Editing an antibody Fv against a Corynebacterium DUF5318 protein

The target is a DUF5318 domain-containing protein from Corynebacterium.

Target sequence: MPAILPWVSHGLERARLLRDYRADRIDESAVHDADFLLIAAANFHGYPTDKACPICDEPGLRTVYWVHGNELGRHTNTARSLEEIDEFSRAGLTFDLHEVEVCPACKWNFLLRTTMVLPQEPSQREPRE

Starting Fv, with the heavy (H:) and light (L:) chains each numbered sequentially: VH: QVQLQESGPGLVKPSETLSLTCTVSGFTRDKYSDHWVRQAPGKGLEWLGVINSKLMLHYNTPFTSRLTISVDTSKNQFSLKLSSVTAADTAVYYCARREDAGMDHWGQGTLVTVSS VL: EIVLTQSPDFQSVTPKEKVTITCRASQSVTNDLHWYQQKPDQSPKLLIKHATELVSGIPSRFSGSGSGTDFTLTINSLEAEDAATYYCQQDHYLPVTFGQGTKLEIK

Structure prediction before any mutation:
């Protein structure tokens, strides 16, 4: 199990953006803004949800986990599975974790919340030898 | 119009690191992805990896232990390093940019030969 | 990984004839399928994007069709300068993959 700080939620920002969109104050291009790599990552690494896209109402809204940090070295700035994130935490790494929702159908995306992943504590002290 | 140009040594010894730089010039959109693609002599195209304008990365599976892609935004350059090369890494290496769909812009390619 | 299988691997063709090249994906890539032309000693050049959209500056004799798993590149009246190798490429899933190529030669 990865050790994490409490999540920082962007739920209020999301609600405000969706209200402005429904009131026709947001240009359509601003809510269909996922680039190719985020969409392809959602299709490859994304976790399915039972939620519909808030913009186009299509099923198939996905969750992508994106990692960033100097301790990750070559792995920084990549989309990762929860298993891989747990492996990095067990390897003693500290890094940022972003949870992004993505609609592959209409290119909606939003950063739902962020946290920091911490090294997992050893279960026992190593014997002195 | 975006133009890409590969640069780096054309000869690399086995077990060493292949290092290439792609210099991007001309007008750049704010959304794009930059790719490395190679082609062994007489063979097809092989995708190596990508870095996008948000610095998101992905490496093709066979290269995940050896490949590093990086960017220097101040110089409009992105780079490839492939460690522990063998003769199987001899190829023409292309940098390419995807701005809208598919890889819209390609460099001229540079042959890298792995030989002692 | 998505495998793209092109057919034929090689075709010798007569000028002014119609040429059809197919690309089959191992699973649906929607319309995220693109076609490239590569002449000897040159870099690939994008011809068709999103399965059917002709790139600006590409001759209108080139067209693309299909979606999902089955795609076709058509050259309606072949010209000598069209002798080249043609590749399909998908970027719906990671990793990005290319077909094995189709080489066209002029009789």
């Amino acid at each position: 199990m990865p050790a994490i700080l409490p999540w920082v939620s962007h739920g209020l920002e999301r609600a405000r953006l969706l209200r402005d969109y429904r009131a026709d104050r947001i240009d359509e291009s601003a809510v269909h803004d996922a680039d190719f790599l985020l969409i392809a990552a959602a299709n490859f690494h994304g976790y399915p949800t039972d939620k519909a896209c808030p913009i186009c109402d299509e099923p198939g809204l996905r969750t992508v986990y994106w990692v960033h940090g100097n301790e990750l070295g070559r792995h920084t700035n990549t989309a990762r599975s929860l298993e891989e994130i747990d492996e990095f935490s067990r390897a003693g790494l500290t890094f940022d974790l972003h949870e992004v929702e993505v609609c592959p159908a209409c290119k909606w995306n939003f950063l739902l919340r962020t946290t920091m992943v911490l090294p997992q504590e050893p279960s026992q002290r190593e014997p002195r030898e | 119009q975006v133009q890409l140009q590969e640069s780096g040594p054309g000869l690399v010894k086995p077990s060493e690191t292949l290092s290439l730089t792609c210099t991007v010039s001309g007008f750049t959109r704010d959304k794009y992805s930059d790719h490395w693609v190679r082609q062994a002599p007489g063979k097809g195209l092989e995708w190596l990896g990508v870095i996008n304008s948000k610095l998101m990365l992905h490496y093709n599976t066979p290269f995940t232990s050896r490949l590093t892609i990086s960017v220097d935004t101040s110089k409009n350059q992105f780079s490839l390093k492939l460690s522990s090369v063998t003769a199987a890494d001899t190829a023409v290496y292309y940098c390419a940019r995807r701005e809208d769909a598919g890889m819209d812009h390609w460099g001229q390619g540079t042959l890298v030969t792995v030989s002692s | 990984e998505i495998v793209l299988t092109q057919s034929p691997d090689f075709q010798s063709v007569t000028p002014k004839e119609k040429v059809t090249i197919t690309c089959r994906a191992s699973q649906s890539v929607t319309n995220d399928l693109h076609w490239y032309q590569q002449k000897p000693d040159q870099s690939p050049k994008l011809l068709i994007k999103h399965a059917t959209e002709l790139v600006s500056g590409i001759p209108s004799r080139f067209s693309g069709s299909g979606s999902g798993t089955d795609f076709t590149l058509t050259i309606n009246s072949l010209e000598a300068e069209d002798a080249a190798t043609y590749y399909c490429q998908q970027d719906h899933y990671l990793p990005v993959t290319f077909g094995q190529g189709t080489k066209l030669e002029i009789k």

However plausible they look, all the structures and binding effects here are computed rather than measured.

The first step, H:Y59L, seems to hurt predicted binding. H:Tyr59, in CDR-H2, only grazes target Arg74, and leucine makes no lasting contact with the target. Losing such a faint touch hardly explains the drop, so the ring may also help support its own loop. The starting design remains the reference, meaning the best design so far, on which each new edit is made.

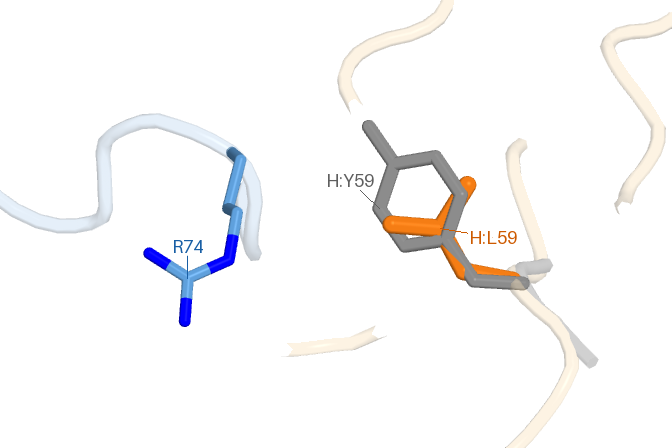
H:Y59L near target Arg74, with the old side chain in gray, the new one in orange and target residues in blue. Each close-up shows one of several predicted models, with close polar atoms joined by dashes; the discussion ignores those that don't recur across predictions.

Next, H:L55E pushes predicted binding upward. In CDR-H2, H:Leu55 brushes target Trp66 and Asn77, while glutamate brushes only Asn77. Elsewhere, the backbone of framework residue H:Ser65 gains a hydrogen bond to target Arg74, and H:Met56 loses contact with target Leu37. My guess is that a position with so little packing has no need for a hydrophobic side chain, and that the benefit comes from the surrounding region settling differently. H:L55E is carried forward into the reference.

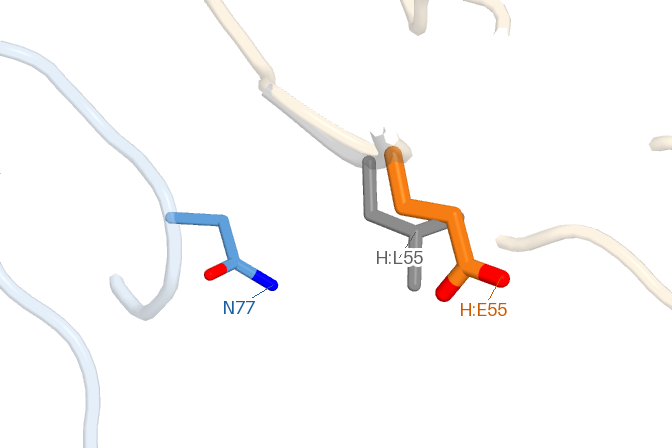
H:L55E beside target Asn77.

Following H:Y59R, the modelled complex shows badly impaired binding. In the current reference, H:Tyr59 hydrogen-bonds to the backbone of target Arg74. With arginine, the Fv cannot be placed reliably, so there are no new contacts to interpret. Swapping a rigid ring for a flexible, positive side chain next to a target arginine could plausibly cost the bond and add repulsion.

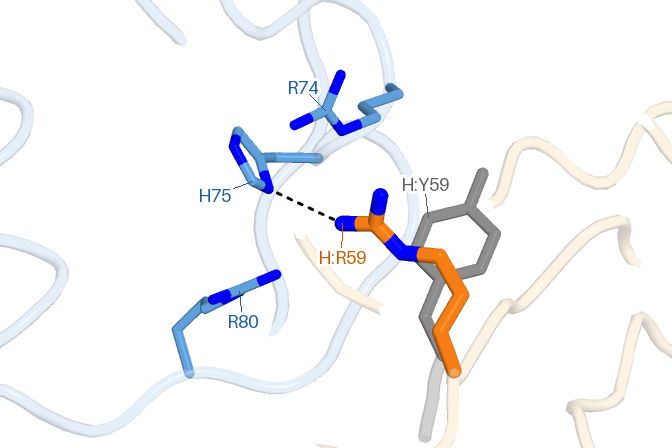
H:Y59R with target Arg74, His75 and Arg80.

With H:L57V, predicted target engagement is greatly reduced relative to the reference. H:Leu57 in CDR-H2 makes a backbone-to-backbone hydrogen bond with target Asn77. Valine keeps it and adds packing against target Asn77 and Thr78, while H:Lys31 and H:Asn52 gain packing against target Asp33 and Asp35, respectively. These contacts don't explain the loss, which is a useful warning against judging a design by how much it touches.

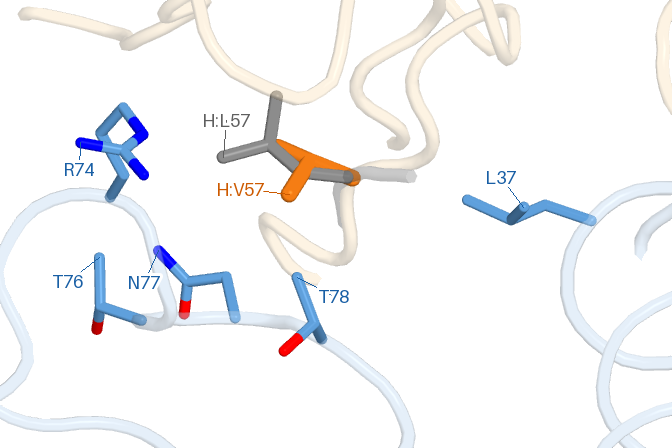
H:L57V with target Thr76, Asn77 and Thr78.

If I had to sum up the prediction for H:S33E plus L:V96I, it'd be much worse. H:Ser33 in CDR-H1 and L:Val96 in CDR-L3 both rest against target Phe36, and the variant has no trustworthy bound arrangement. Both replacements are larger, and one brings a charge up to a hydrophobic ring. Crowding or charge burial could be responsible, but the pair doesn't tell us which edit matters.

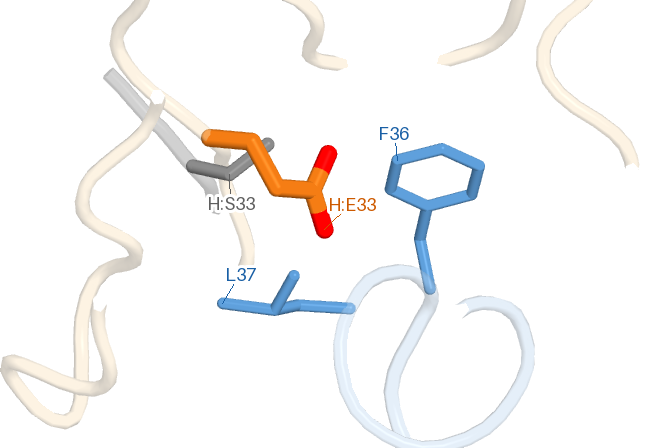
H:S33E beside target Phe36 and Leu37.

For H:Y59D with L:L94Y, affinity is estimated to be far lower than that of the reference. L:Leu94 in CDR-L3 normally sits against Leu37, Ala40 and Ala41, a hydrophobic face of a target helix, where tyrosine may be too bulky. Aspartate is probably too short to reproduce the bond from H:Tyr59 to the target Arg74 backbone. The variant's placement is uncertain, so both explanations remain guesses.

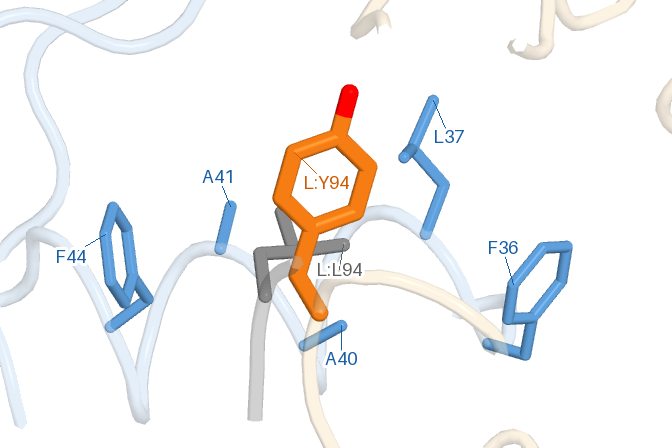
L:L94Y with target Leu37, Ala40, Ala41 and Phe44.

The combination of H:N52D and L:Y93V seems to help predicted binding. In CDR-H2, H:Asn52 hydrogen-bonds to target Asp35 and touches target Leu37. Aspartate keeps the Leu37 contact but puts two negative charges close together. That would usually be a cost, yet H:Lys31 and H:Lys54 now form salt bridges with Asp35, which may compensate, and H:Lys54 also packs against it.

In CDR-L3, L:Val93 contacts target Asn43 and Phe44 as the tyrosine does, so those contacts don't require a ring. Neither edit can take the credit alone, and both join H:L55E in the reference.

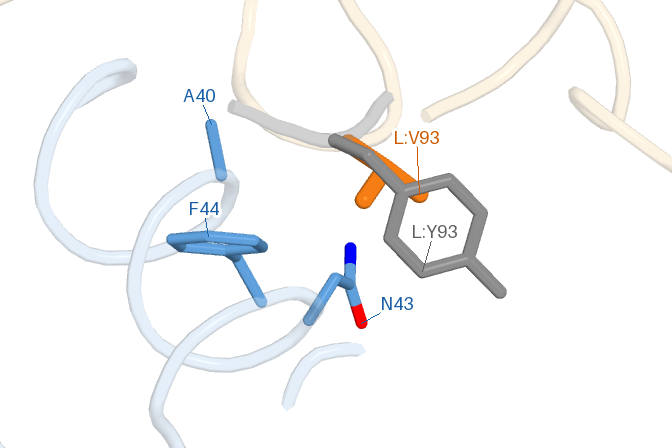
L:Y93V with target Ala40, Asn43 and Phe44.

Basically, H:K54S with H:L57F pushes predicted binding sharply downward. Serine cannot supply the salt bridge that H:Lys54 makes with target Asp35, which may leave the repulsion from H:Asp52 less well offset. Phenylalanine adds a bulky ring where H:Leu57 pairs with the backbone of target Asn77. No dependable pose emerges, and either edit could be responsible.

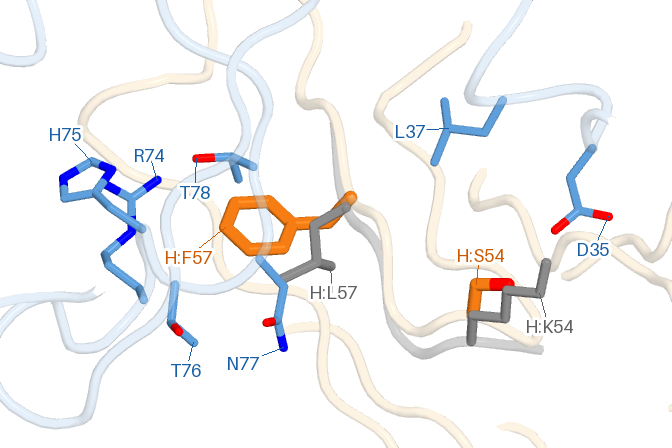
H:K54S and H:L57F laid onto the reference's pose, with target Asp35, Leu37 and Arg74 through Thr78.

After H:L57H, the computed complex shows impaired binding. Histidine retains leucine's backbone bond with target Asn77, adds hydrogen bonds to the backbones of target Arg74 and Thr76, and leans on Asn77 and Thr78. Meanwhile, H:Lys31 stops packing against target Asp35, and H:Glu55 loses its backbone bond to Asn77. The local gains may come at the expense of the neighbors' fit.

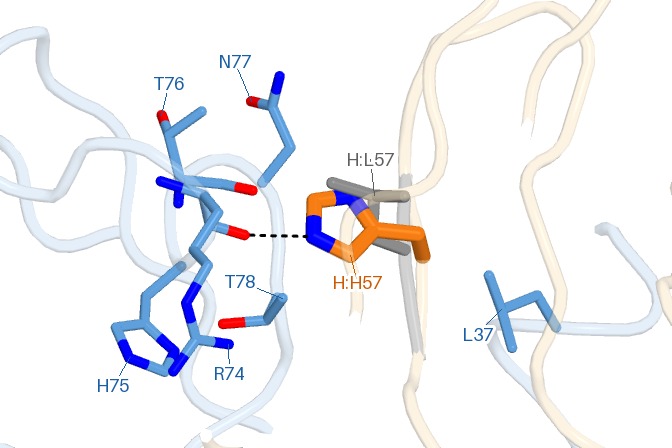
H:L57H with target Leu37 and Arg74 through Thr78.

The predicted effect of H:L57I plus H:Y59W is a large reduction in target engagement. H:Ile57 keeps the backbone bond with target Asn77 and adds contact with Thr78. H:Trp59 lies against target Arg74, His75 and Thr78 but lacks tyrosine's bond to the Arg74 backbone, and H:Met56 loses its packing against Asn77. Isoleucine branches close to the backbone, as valine does, which may suit this site poorly, though the lost tyrosine bond is just as plausible a cause.

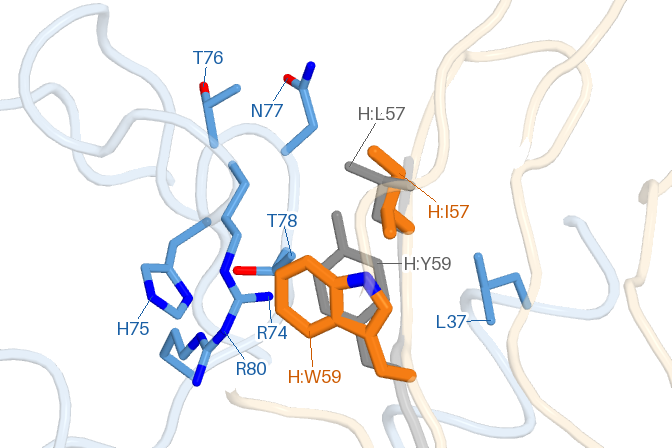
H:L57I and H:Y59W with target Arg74, His75, Asn77 and Thr78.

In a word, the prediction for H:H35Q is neutral. H:His35 in CDR-H1 touches target Phe36, whereas glutamine has no persistent target contact. H:Ser33 picks up contact with the same ring, perhaps making up the difference. The histidine looks replaceable, but with nothing gained it stays in the reference.

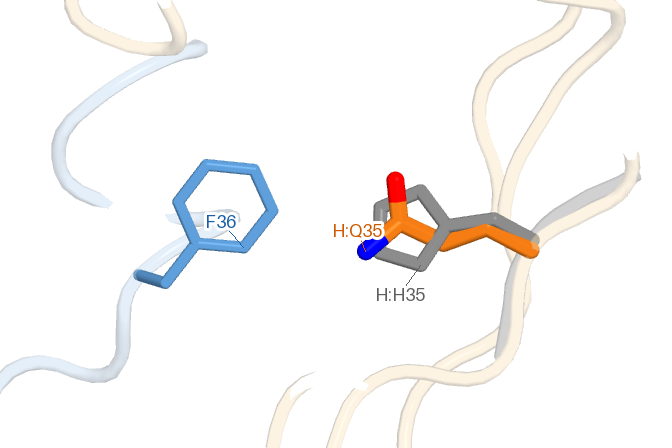
H:H35Q beside target Phe36.

The next step repeats H:Y59L on the current reference, and the estimated affinity is lower. Here tyrosine's hydrogen bond to the target Arg74 backbone gives way to a glancing leucine contact. Framework residue H:Leu67 also loses its backbone bond to Arg74, while H:Leu57 gains contact with target Thr78. I read this as a sign that H:Tyr59 helps hold the nearby framework against Arg74.

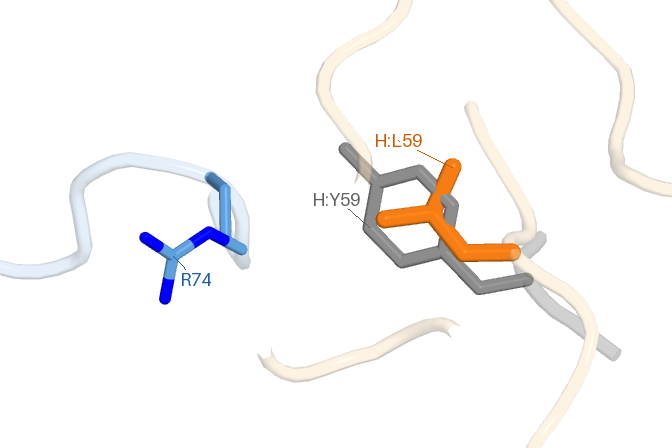
H:Y59L beside target Arg74.

Making H:H58T and L:D91Y together seems to hurt predicted binding a great deal. H:His58 in CDR-H2 rests on target Phe44, and L:Asp91 in CDR-L3 on target Phe36. Threonine may be too short to reach the first ring, and tyrosine may crowd the second. With two edits and no reliable model of the complex, I can't separate those possibilities.

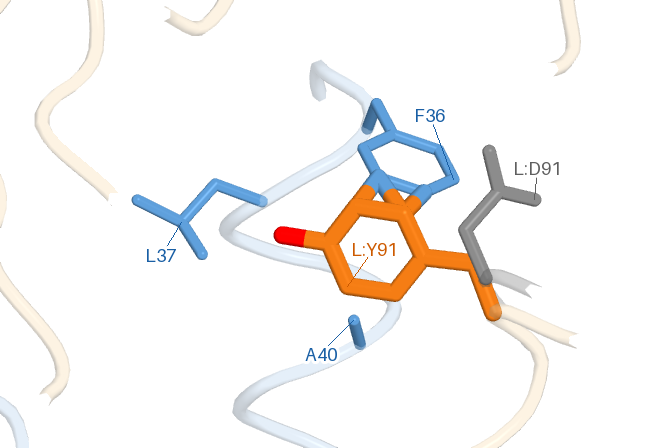
L:D91Y with target Phe36, Leu37 and Ala40.

H:D52N with H:R98K moves predicted binding basically nowhere. Restoring H:Asn52 replaces the like-charge contact with a hydrogen bond to target Asp35, but the salt bridges from H:Lys31 and H:Lys54 disappear. In CDR-H3, H:Lys98 touches target Phe36 as arginine does. H:Ser33 and L:Val96 also gain contact with Phe36, and H:Met56 with target Leu38. There may be two comparable ways to accommodate Asp35, although the second edit could mask a difference. The reference is unchanged.

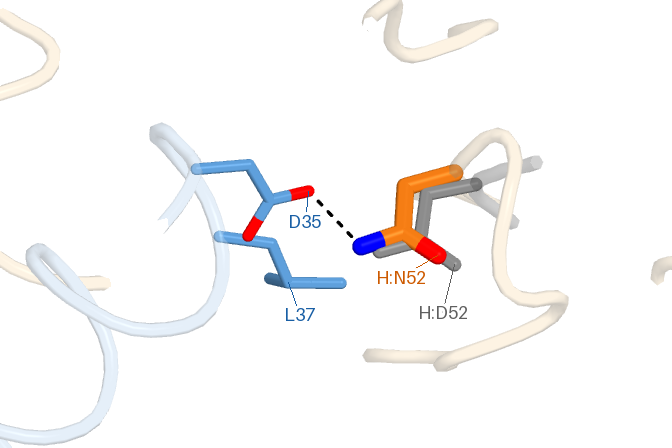
H:D52N with target Asp35 and Leu37.

Following H:L57K, the modelled complex shows improved binding. Lysine preserves leucine's backbone bond with target Asn77, packs against target Thr76 and hydrogen-bonds to the backbone of target Arg74. Histidine also reaches that backbone, so the bond alone can't explain the gain. A slender, flexible side chain may make it without disturbing its neighbors. Unlike valine, histidine and isoleucine, lysine also adds no packing against target Thr78. This edit is kept.

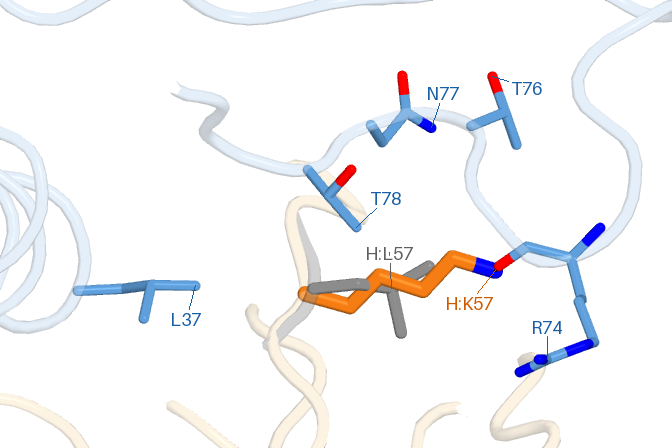
H:L57K with target Arg74, Thr76, Asn77 and Thr78.

The best design overall carries H:N52D, H:L55E, H:L57K and L:Y93V. It is predicted to bind far better than the starting Fv, and its interface is modelled with confidence.

Final sequence: VH: QVQLQESGPGLVKPSETLSLTCTVSGFTRDKYSDHWVRQAPGKGLEWLGVIDSKEMKHYNTPFTSRLTISVDTSKNQFSLKLSSVTAADTAVYYCARREDAGMDHWGQGTLVTVSS VL: EIVLTQSPDFQSVTPKEKVTITCRASQSVTNDLHWYQQKPDQSPKLLIKHATELVSGIPSRFSGSGSGTDFTLTINSLEAEDAATYYCQQDHVLPVTFGQGTKLEIK

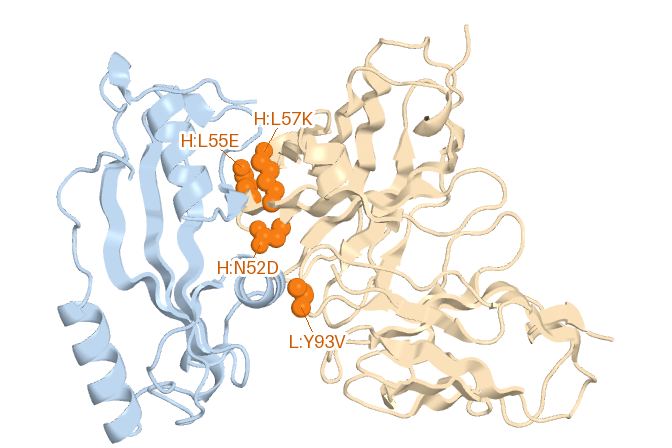
The whole final complex, with the target in pale blue, the binder in pale orange and side chains that differ from the start as orange spheres.

On the target's helix, the predictions favor close packing without added bulk. Target Phe36 is met by H:His35, H:Arg98 and L:Asp91. Aliphatic L:Leu94 covers target Leu37, Ala40, Ala41 and Phe44, helped by H:Val50 at Leu37 and by H:His58 and L:Val93 at Phe44. Glutamine at H:35 appears tolerated, as does lysine at H:98 in the pair tested. Every variant enlarging H:33, L:91, L:94 or L:96 fares much worse, though always with another edit present.

At target Asp35, the predictions favor a complementary partner: either salt bridges from H:Lys31 and H:Lys54 alongside H:Asp52, or a hydrogen bond from H:Asn52. I would be wary of removing a lysine while the aspartate remains.

Along the target loop and strand from Arg74 to Asn77, they favor hydrogen bonds involving backbone atoms. Framework residues H:Thr64, H:Ser65 and H:Leu67 hold Arg74, while H:Glu55 and H:Lys57 hold Asn77. The best-supported side-chain choices are glutamate over leucine at H:55, a long, flexible lysine at H:57, and tyrosine at H:59. The predictions argue against replacing that tyrosine, and against beta-branched or ring-bearing residues at H:57, even when they add contacts.